User: The target is a PAAR repeat-containing protein from the Burkholderia cepacia complex: MKRPICVGDATTHGGVVKTASSTFDLDGRKVALLHDVVSCPEHGDNPIMECGEGYSEGGRKWVVHRCRTRCGSQVIASSTGMKIA

The starting binder is a nanobody, numbered sequentially along its chain: DVQLVESGGGSVQAGGSLRLSCAASGKTSSLLAMGWFRQAPGKEREGVAAGYVFGTRRYYADSVKGRFTVSLDNAENTVYLQMNSLKPEDTALYYCAASDRPYGKLLDPTYYNYWGQGTQVTVSS

In silico complex, binder last:
Amino acid sequence: MKRPICVGDATTHGGVVKTASSTFDLDGRKVALLHDVVSCPEHGDNPIMECGEGYSEGGRKWVVHRCRTRCGSQVIASSTGMKIA
Amino acid sequence: DVQLVESGGGSVQAGGSLRLSCAASGKTSSLLAMGWFRQAPGKEREGVAAGYVFGTRRYYADSVKGRFTVSLDNAENTVYLQMNSLKPEDTALYYCAASDRPYGKLLDPTYYNYWGQGTQVTVSS
């Protein structure tokens, strides 16, 4: 499965993931669910419109690396947890 | 389904070091956490060291902090336990464990749904 997205993760439009509605705490940051909100300097706050195929909570699936937002940005998972070669 | 295979156990004198390895195979893309547990004769299984596959934080039992290091290799689906400054009280059967569950405590054995057969570590004085 692709890396989960957490609150504070970046978007390709220079925004950040603002909300994370799950109860899953990955190293002190909650995992985002479908329709959680990102900021965008160009387009304002808007929801994440794609999700992964794996875990869900309350009928909303976990958001994963490169899921798209309404404004067309993609959420980018932190590189934390990977060893740099 | 996920299979876990431990290696690296053995006997060592107090103050010595061992490195345990655990390779995961099968449907490993669903795994969220991996870790090490141990059980000495007459004692309950206890968490030793663990971490989230996608996280950088590692979690340790107080009794092993500063002596043991857990590391995860996501590309190889392998978890390691480097054990330094070993003591006789570290003698136990060491189990590799993995979880595909989103909820639970990392050092709680009930969080884990995949287990290896265990590898014996014996520390003599």

Where do they meet?

Expert: On target loops, around M1 to P4, T23 to D27, Y55, W62 and T80. The nanobody uses all three CDRs, with CDR2 making much of the contact. Every structure and binding effect here is computed, not measured.

User: Take binder substitutions S to D at position 29, L to N at 31 and Y to F at 103. S29 shares a backbone hydrogen bond with target M1, L31 has no steady contact, and Y103 rests on target T23 and F24 and hydrogen-bonds to E57. Is binding diminished?

Expert: Yes, predicted binding is diminished, and the mutant has no reliable pose. Phenylalanine lacks the hydroxyl that probably reaches target E57, but any of the substitutions could be responsible. The starting design remains the incumbent.

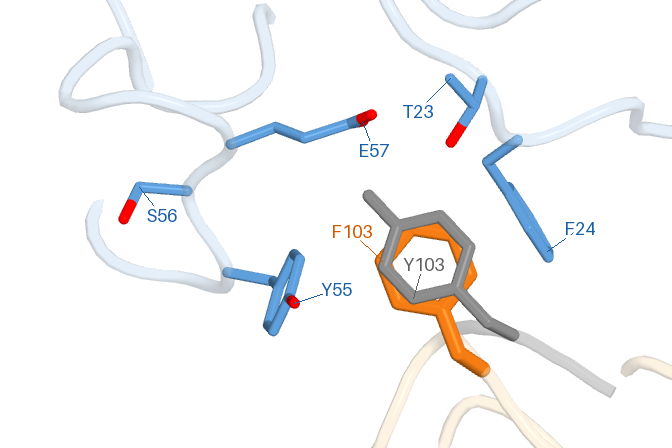
Y to F at position 103, with the old side chain gray, the new one orange, and target T23, F24, Y55 and E57 blue. Throughout, dashed lines are the polar contacts of just the one model drawn; the text counts only contacts that most of the models share.

User: Consider S to M at position 30, L to P at 32 and Y to D at 59. S30's backbone bonds to target Y55, L32 lies against target Y55 and W62, and Y59 grazes target D27. What happens to binding?

Expert: It likely goes down sharply, with no dependable placement. Proline may distort CDR1 beside the target's aromatic rings, and aspartate could repel target D27.

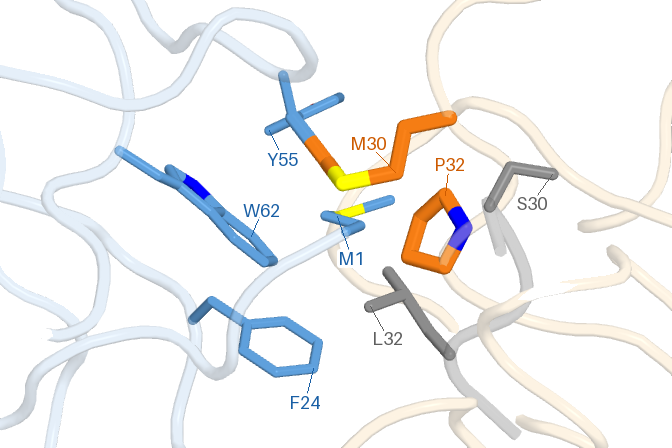
S to M at position 30 and L to P at 32, near target M1, F24, Y55 and W62.

User: Judge L to I at position 32, G to I at 55 and Y to F at 59. L32 meets target Y55 and W62, G55 skims target L26, D27 and G81, and Y59 brushes target D27. Does binding drop?

Expert: Yes, it is predicted to drop steeply, and no convincing complex forms. A branched side chain may not fit where glycine sits so near the target, though that substitution is not isolated.

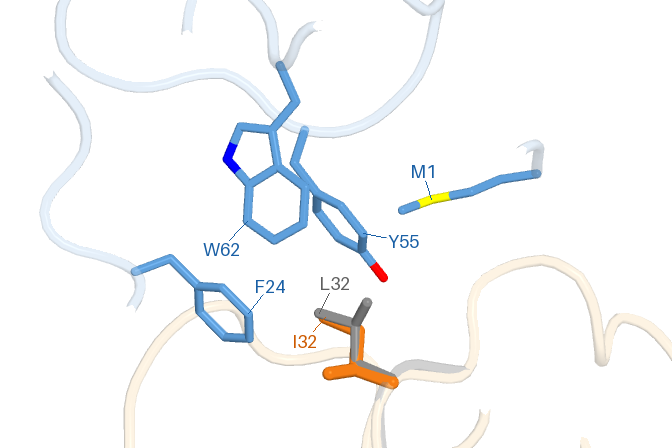
L to I at position 32, overlaid on the earlier pose near target F24, Y55 and W62.

User: Take V to I at position 53, T to A at 56 and Y to N at 103. V53 has no lasting contact. T56 touches target T80 and G81 and bonds to D27 through its backbone, while Y103 meets target T23, F24 and E57. How does recognition change?

Expert: Predicted recognition improves, making this the incumbent. The pose shifts: N103 hydrogen-bonds to the backbone of target T23 and D25, A56 keeps only the D27 bond, and I53 stays out of contact. Binder F54 gains target W62, while binder S29, S30 and D100 lose their backbone bonds. Asparagine's short amide plausibly suits the exposed target backbone, but the credit cannot be divided.

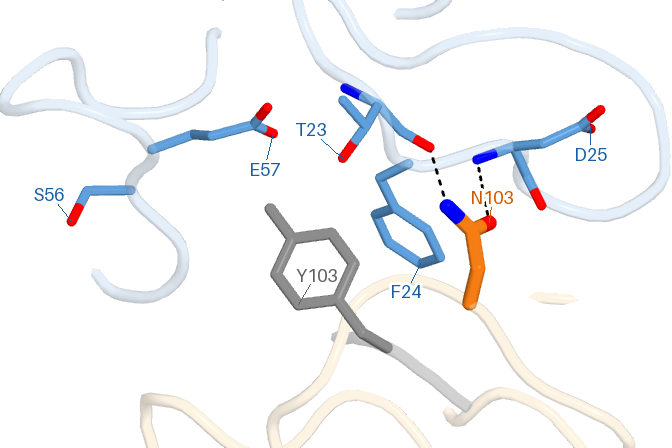
Y to N at position 103, beside target T23, F24, D25 and E57.

User: Rate Y to F at position 52, F to I at 54 and P to T at 102. Y52 sits against target F24 and L26, F54 against target M1 to P4 and W62, and P102 against target F24 and Y55. Helps, hurts or neutral?

Expert: It hurts badly in the prediction, leaving the pose uncertain. All these positions meet largely nonpolar surface, and isoleucine may cover too little of it at 54.

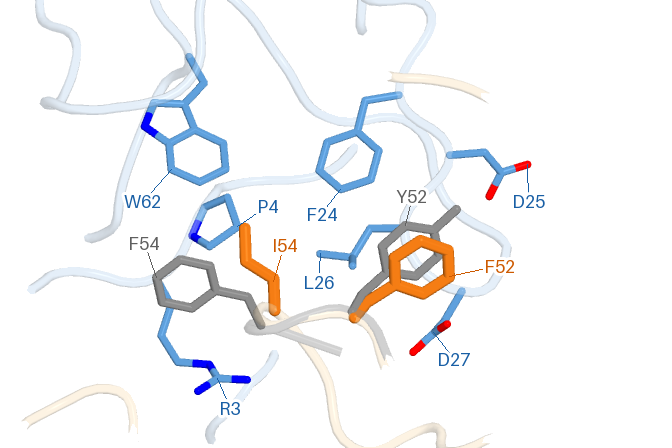
F to I at position 54 and Y to F at 52, overlaid on the earlier pose near target P4, F24, L26 and W62.

User: R58 has no steady target contact. Does R to L at position 58 improve binding, or is it a liability?

Expert: It improves predicted binding and joins the incumbent. L58 and framework L72 now nestle against target M82, while binder I53 and G55 form backbone-to-backbone hydrogen bonds with that residue. Leucine probably offers methionine a better nonpolar seat than charged arginine does, letting the neighbouring backbones pair.

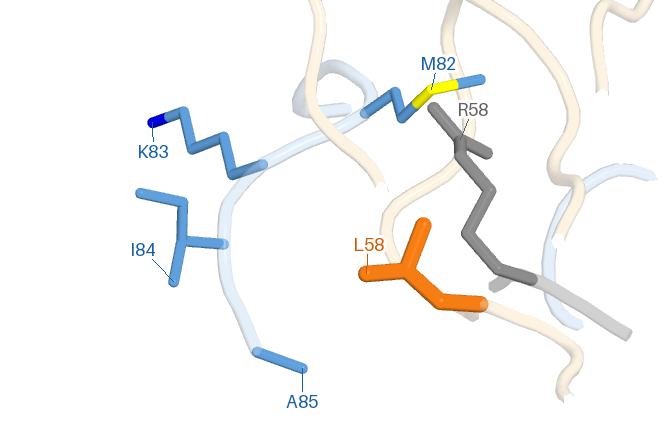
R to L at position 58, beside target M82 to A85.

User: Consider S to M at position 29, P to I at 102 and Y to F at 111. S29 only brushes target M1 and G54, P102 contacts target F24 and Y55, and Y111 makes no steady contact. Is binding diminished?

Expert: No; predicted binding is enhanced, and this mutant becomes the incumbent. M29 reaches target M1 and E53, I102 keeps both aromatic partners, and F111 stays clear. Extra nonpolar contact at 29 or 102 may explain the gain.

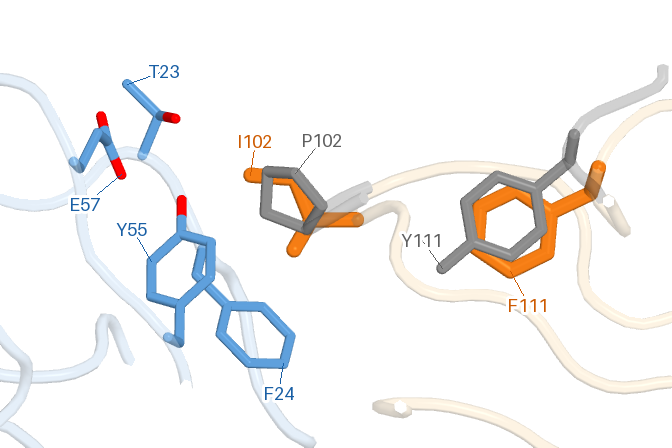
P to I at position 102 and Y to F at 111, with target F24 and Y55.

User: Take M to W at position 29, F to L at 54 and R to F at 57. M29 touches target M1 and E53. F54 covers target M1, R3, P4 and W62 and bonds to G81 through its backbone. R57 lies along target D27, also with a backbone bond. What happens to binding?

Expert: It likely falls a long way, and no pose is trustworthy. Losing the ring at 54, losing positive charge near target D27 or crowding position 29 could each contribute.

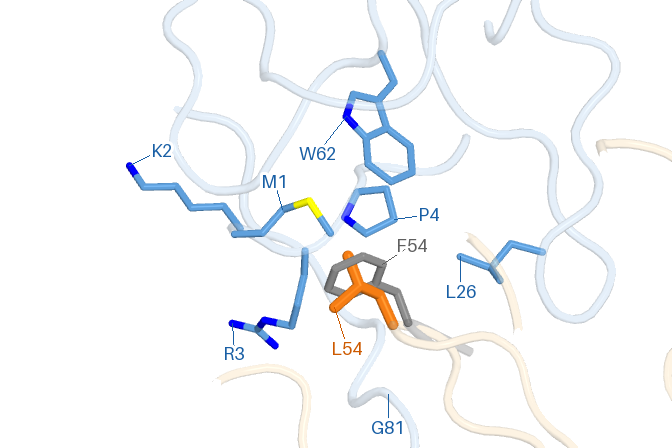
F to L at position 54, overlaid on the earlier pose near target M1, R3, P4 and W62.

User: Judge G to N at position 55, L to Y at 58 and I to L at 102. G55 bonds to target M82's backbone, L58 touches that methionine, and I102 meets target F24 and Y55. Does binding drop?

Expert: Yes, the predicted drop is large, with no settled pose. Larger residues at 55 and 58 may crowd target M82, though the leucine cannot be cleared.

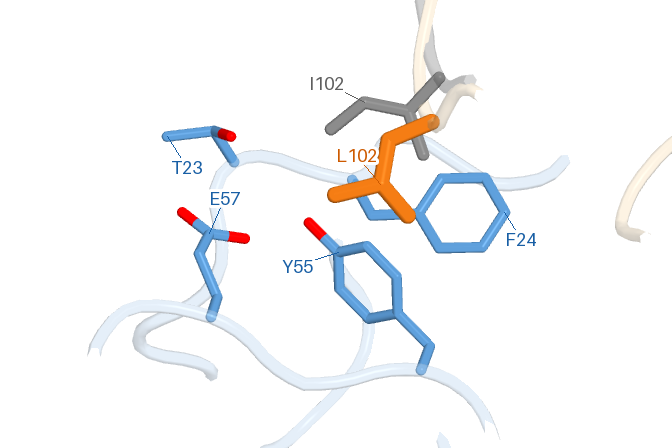
I to L at position 102, overlaid on the earlier pose near target F24 and Y55.

User: Consider Y to F at position 52, R to K at 57 and L to I at 58. The old residues contact target F24 and L26, D27, and M82, respectively. How does recognition change?

Expert: Predicted recognition worsens greatly, and the binder finds no secure position. Each substitution is conservative, so similar chemistry is apparently not enough for at least one of them.

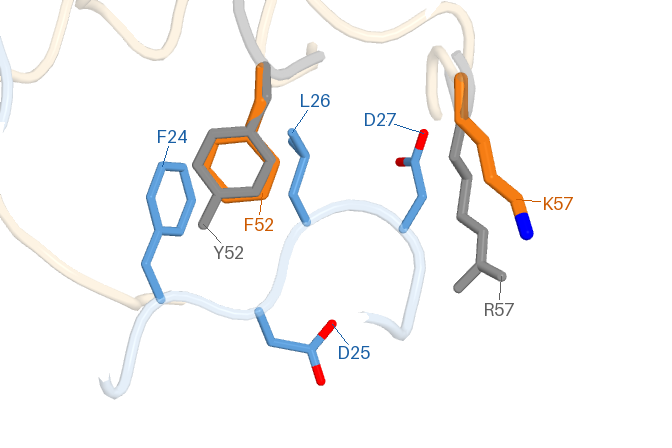
Y to F at position 52 and R to K at 57, overlaid on the earlier pose near target F24 to D27.

User: Rate L to N at position 31, F to Y at 54 and N to K at 103. L31 has no steady partner, F54 lies among target M1, R3, P4 and W62, and N103 bonds to the backbone of target T23 and D25.

Expert: It hurts predicted binding severely, leaving no credible pose. Lysine cannot reproduce asparagine's amide geometry, and an added hydroxyl at 54 may not fit.

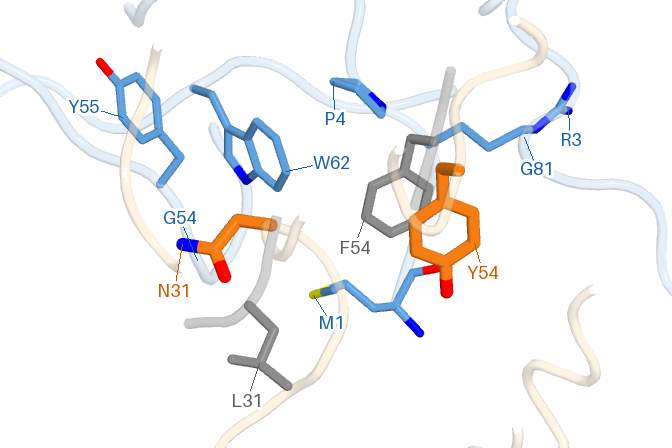
F to Y at position 54 and L to N at 31, overlaid on the earlier pose near target M1, P4, Y55 and W62.

User: I53 pairs its backbone with that of target M82. Does I to E at position 53 improve binding, or is it a liability?

Expert: It is a major predicted liability, with no reliable docking. Glutamate could make the same backbone bond, so the contacts alone don't explain this. Perhaps a charge unsettles CDR2 where nonpolar valine and isoleucine are tolerated.

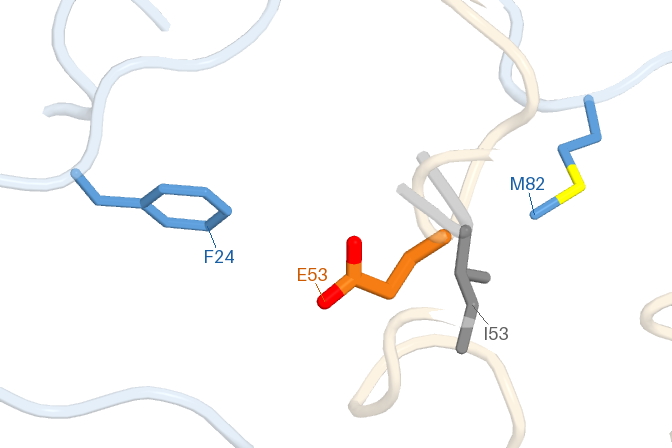
I to E at position 53, overlaid on the earlier pose near target F24 and M82.

User: Take L to R at position 58, I to P at 102 and K to R at 105. L58 touches target M82, I102 touches target F24 and Y55, and K105 has no steady contact. Is binding diminished?

Expert: Yes, predicted binding is diminished. P102 keeps both partners and R105 gains none, but R58 lets go of target M82. Binder residues 53 to 55 also lose their backbone bonds to target G81 and M82, which supports the idea that leucine anchors this segment.

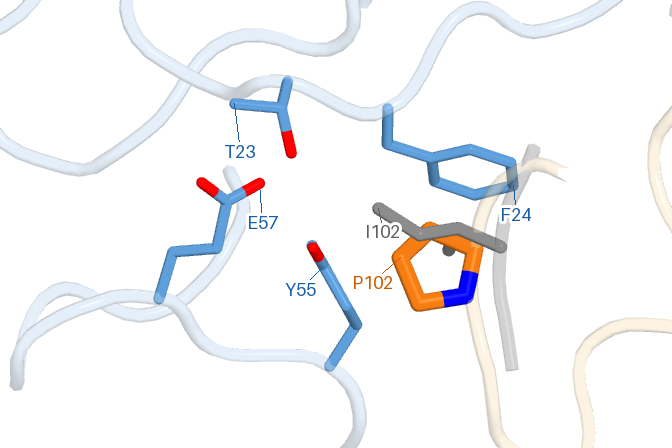
I to P at position 102, beside target F24 and Y55.

User: Consider M to D at position 29, A to T at 56 and I to P at 102. M29 contacts target M1 and E53, A56's backbone bonds to target D27, and I102 meets target F24 and Y55. What happens to binding?

Expert: It likely goes down. D29 only grazes target M1, E53 and G54, while T56 adds a hydrogen bond to target D27 and P102 keeps its partners. In the framework, S71 gains target I84 and Y80 loses target A85. Trading methionine for an acid near target E53 may be costly, as may restoring proline.

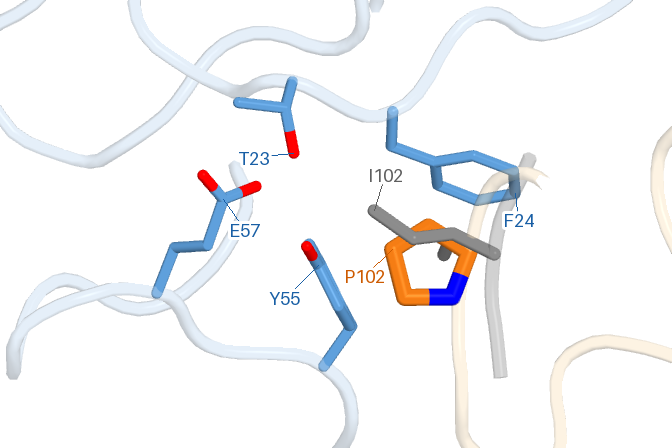
I to P at position 102, with target T23, F24, Y55 and E57.

User: Judge Y to F at position 52 alone. The tyrosine rests against target F24 and L26. Does binding drop?

Expert: Yes, it is predicted to drop sharply, with no dependable pose. Only the hydroxyl is removed, and the contacts don't reveal its role; it might help shape the binder's loops. This loss could also account for the earlier mutants carrying F52.

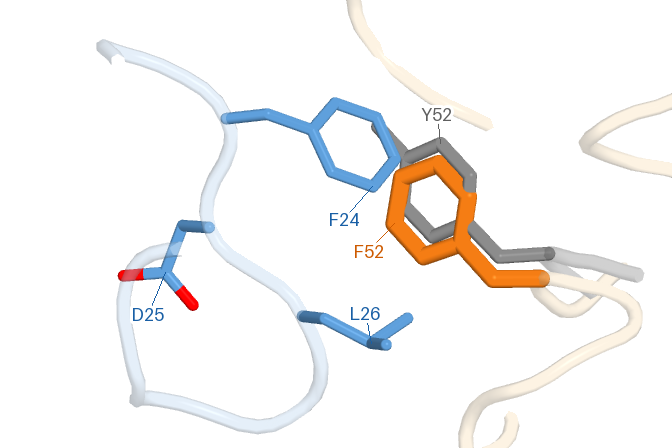
Y to F at position 52, beside target F24, D25 and L26.

User: F54 covers target M1, R3, P4 and W62, with a backbone bond to G81. How does F to R at position 54 alter recognition?

Expert: Predicted recognition worsens greatly, and the pose becomes unreliable. Arginine probably puts unwelcome charge in a largely nonpolar patch beside target R3. Mutants with isoleucine, leucine or tyrosine here also fare poorly, although they carry other substitutions.

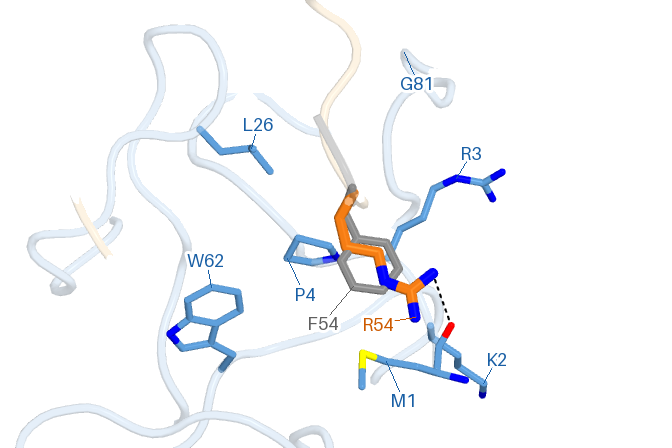
F to R at position 54, among target M1, R3, P4 and W62.

User: Which design is best overall?

Expert: The incumbent carrying M29, I53, A56, L58, I102, N103 and F111. Its predicted binding is far better than the starting design's, with moderate confidence in the interface.

Its sequence is: DVQLVESGGGSVQAGGSLRLSCAASGKTMSLLAMGWFRQAPGKEREGVAAGYIFGARLYYADSVKGRFTVSLDNAENTVYLQMNSLKPEDTALYYCAASDRINGKLLDPTFYNYWGQGTQVTVSS

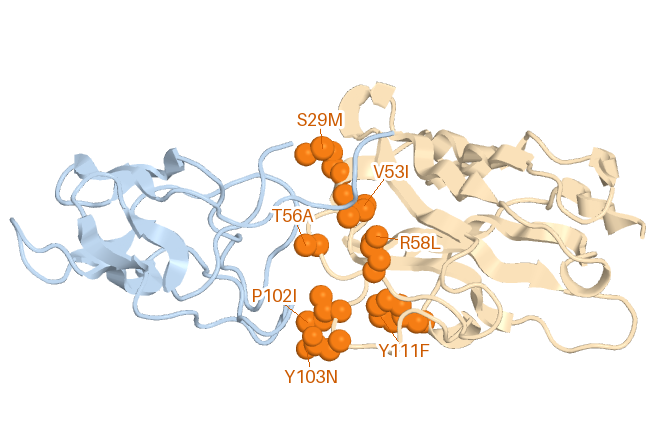
The whole final complex, target pale blue and binder pale orange, with side chains that differ from the start as orange spheres.

User: What does this target want from a binder?

Expert: The predictions favor a CDR2 with tyrosine at 52 against target F24 and L26, a nonpolar residue at 53, phenylalanine at 54 against target M1, R3, P4 and W62, and leucine at 58 against target M82. Those preferences rest on single substitutions.

With less direct support, they favor binder G55 near target M82, A56 and R57 at target D27, and M29 against target M1 and E53. Nonpolar L32 and I102 cover the target's aromatic patch around F24 and Y55, and N103 supplies an amide for the backbone of target T23 and D25.

They disfavor charge at binder positions 53, 54 and 58, removing the Y52 hydroxyl and, more tentatively, an acid at 29 or added bulk at 55.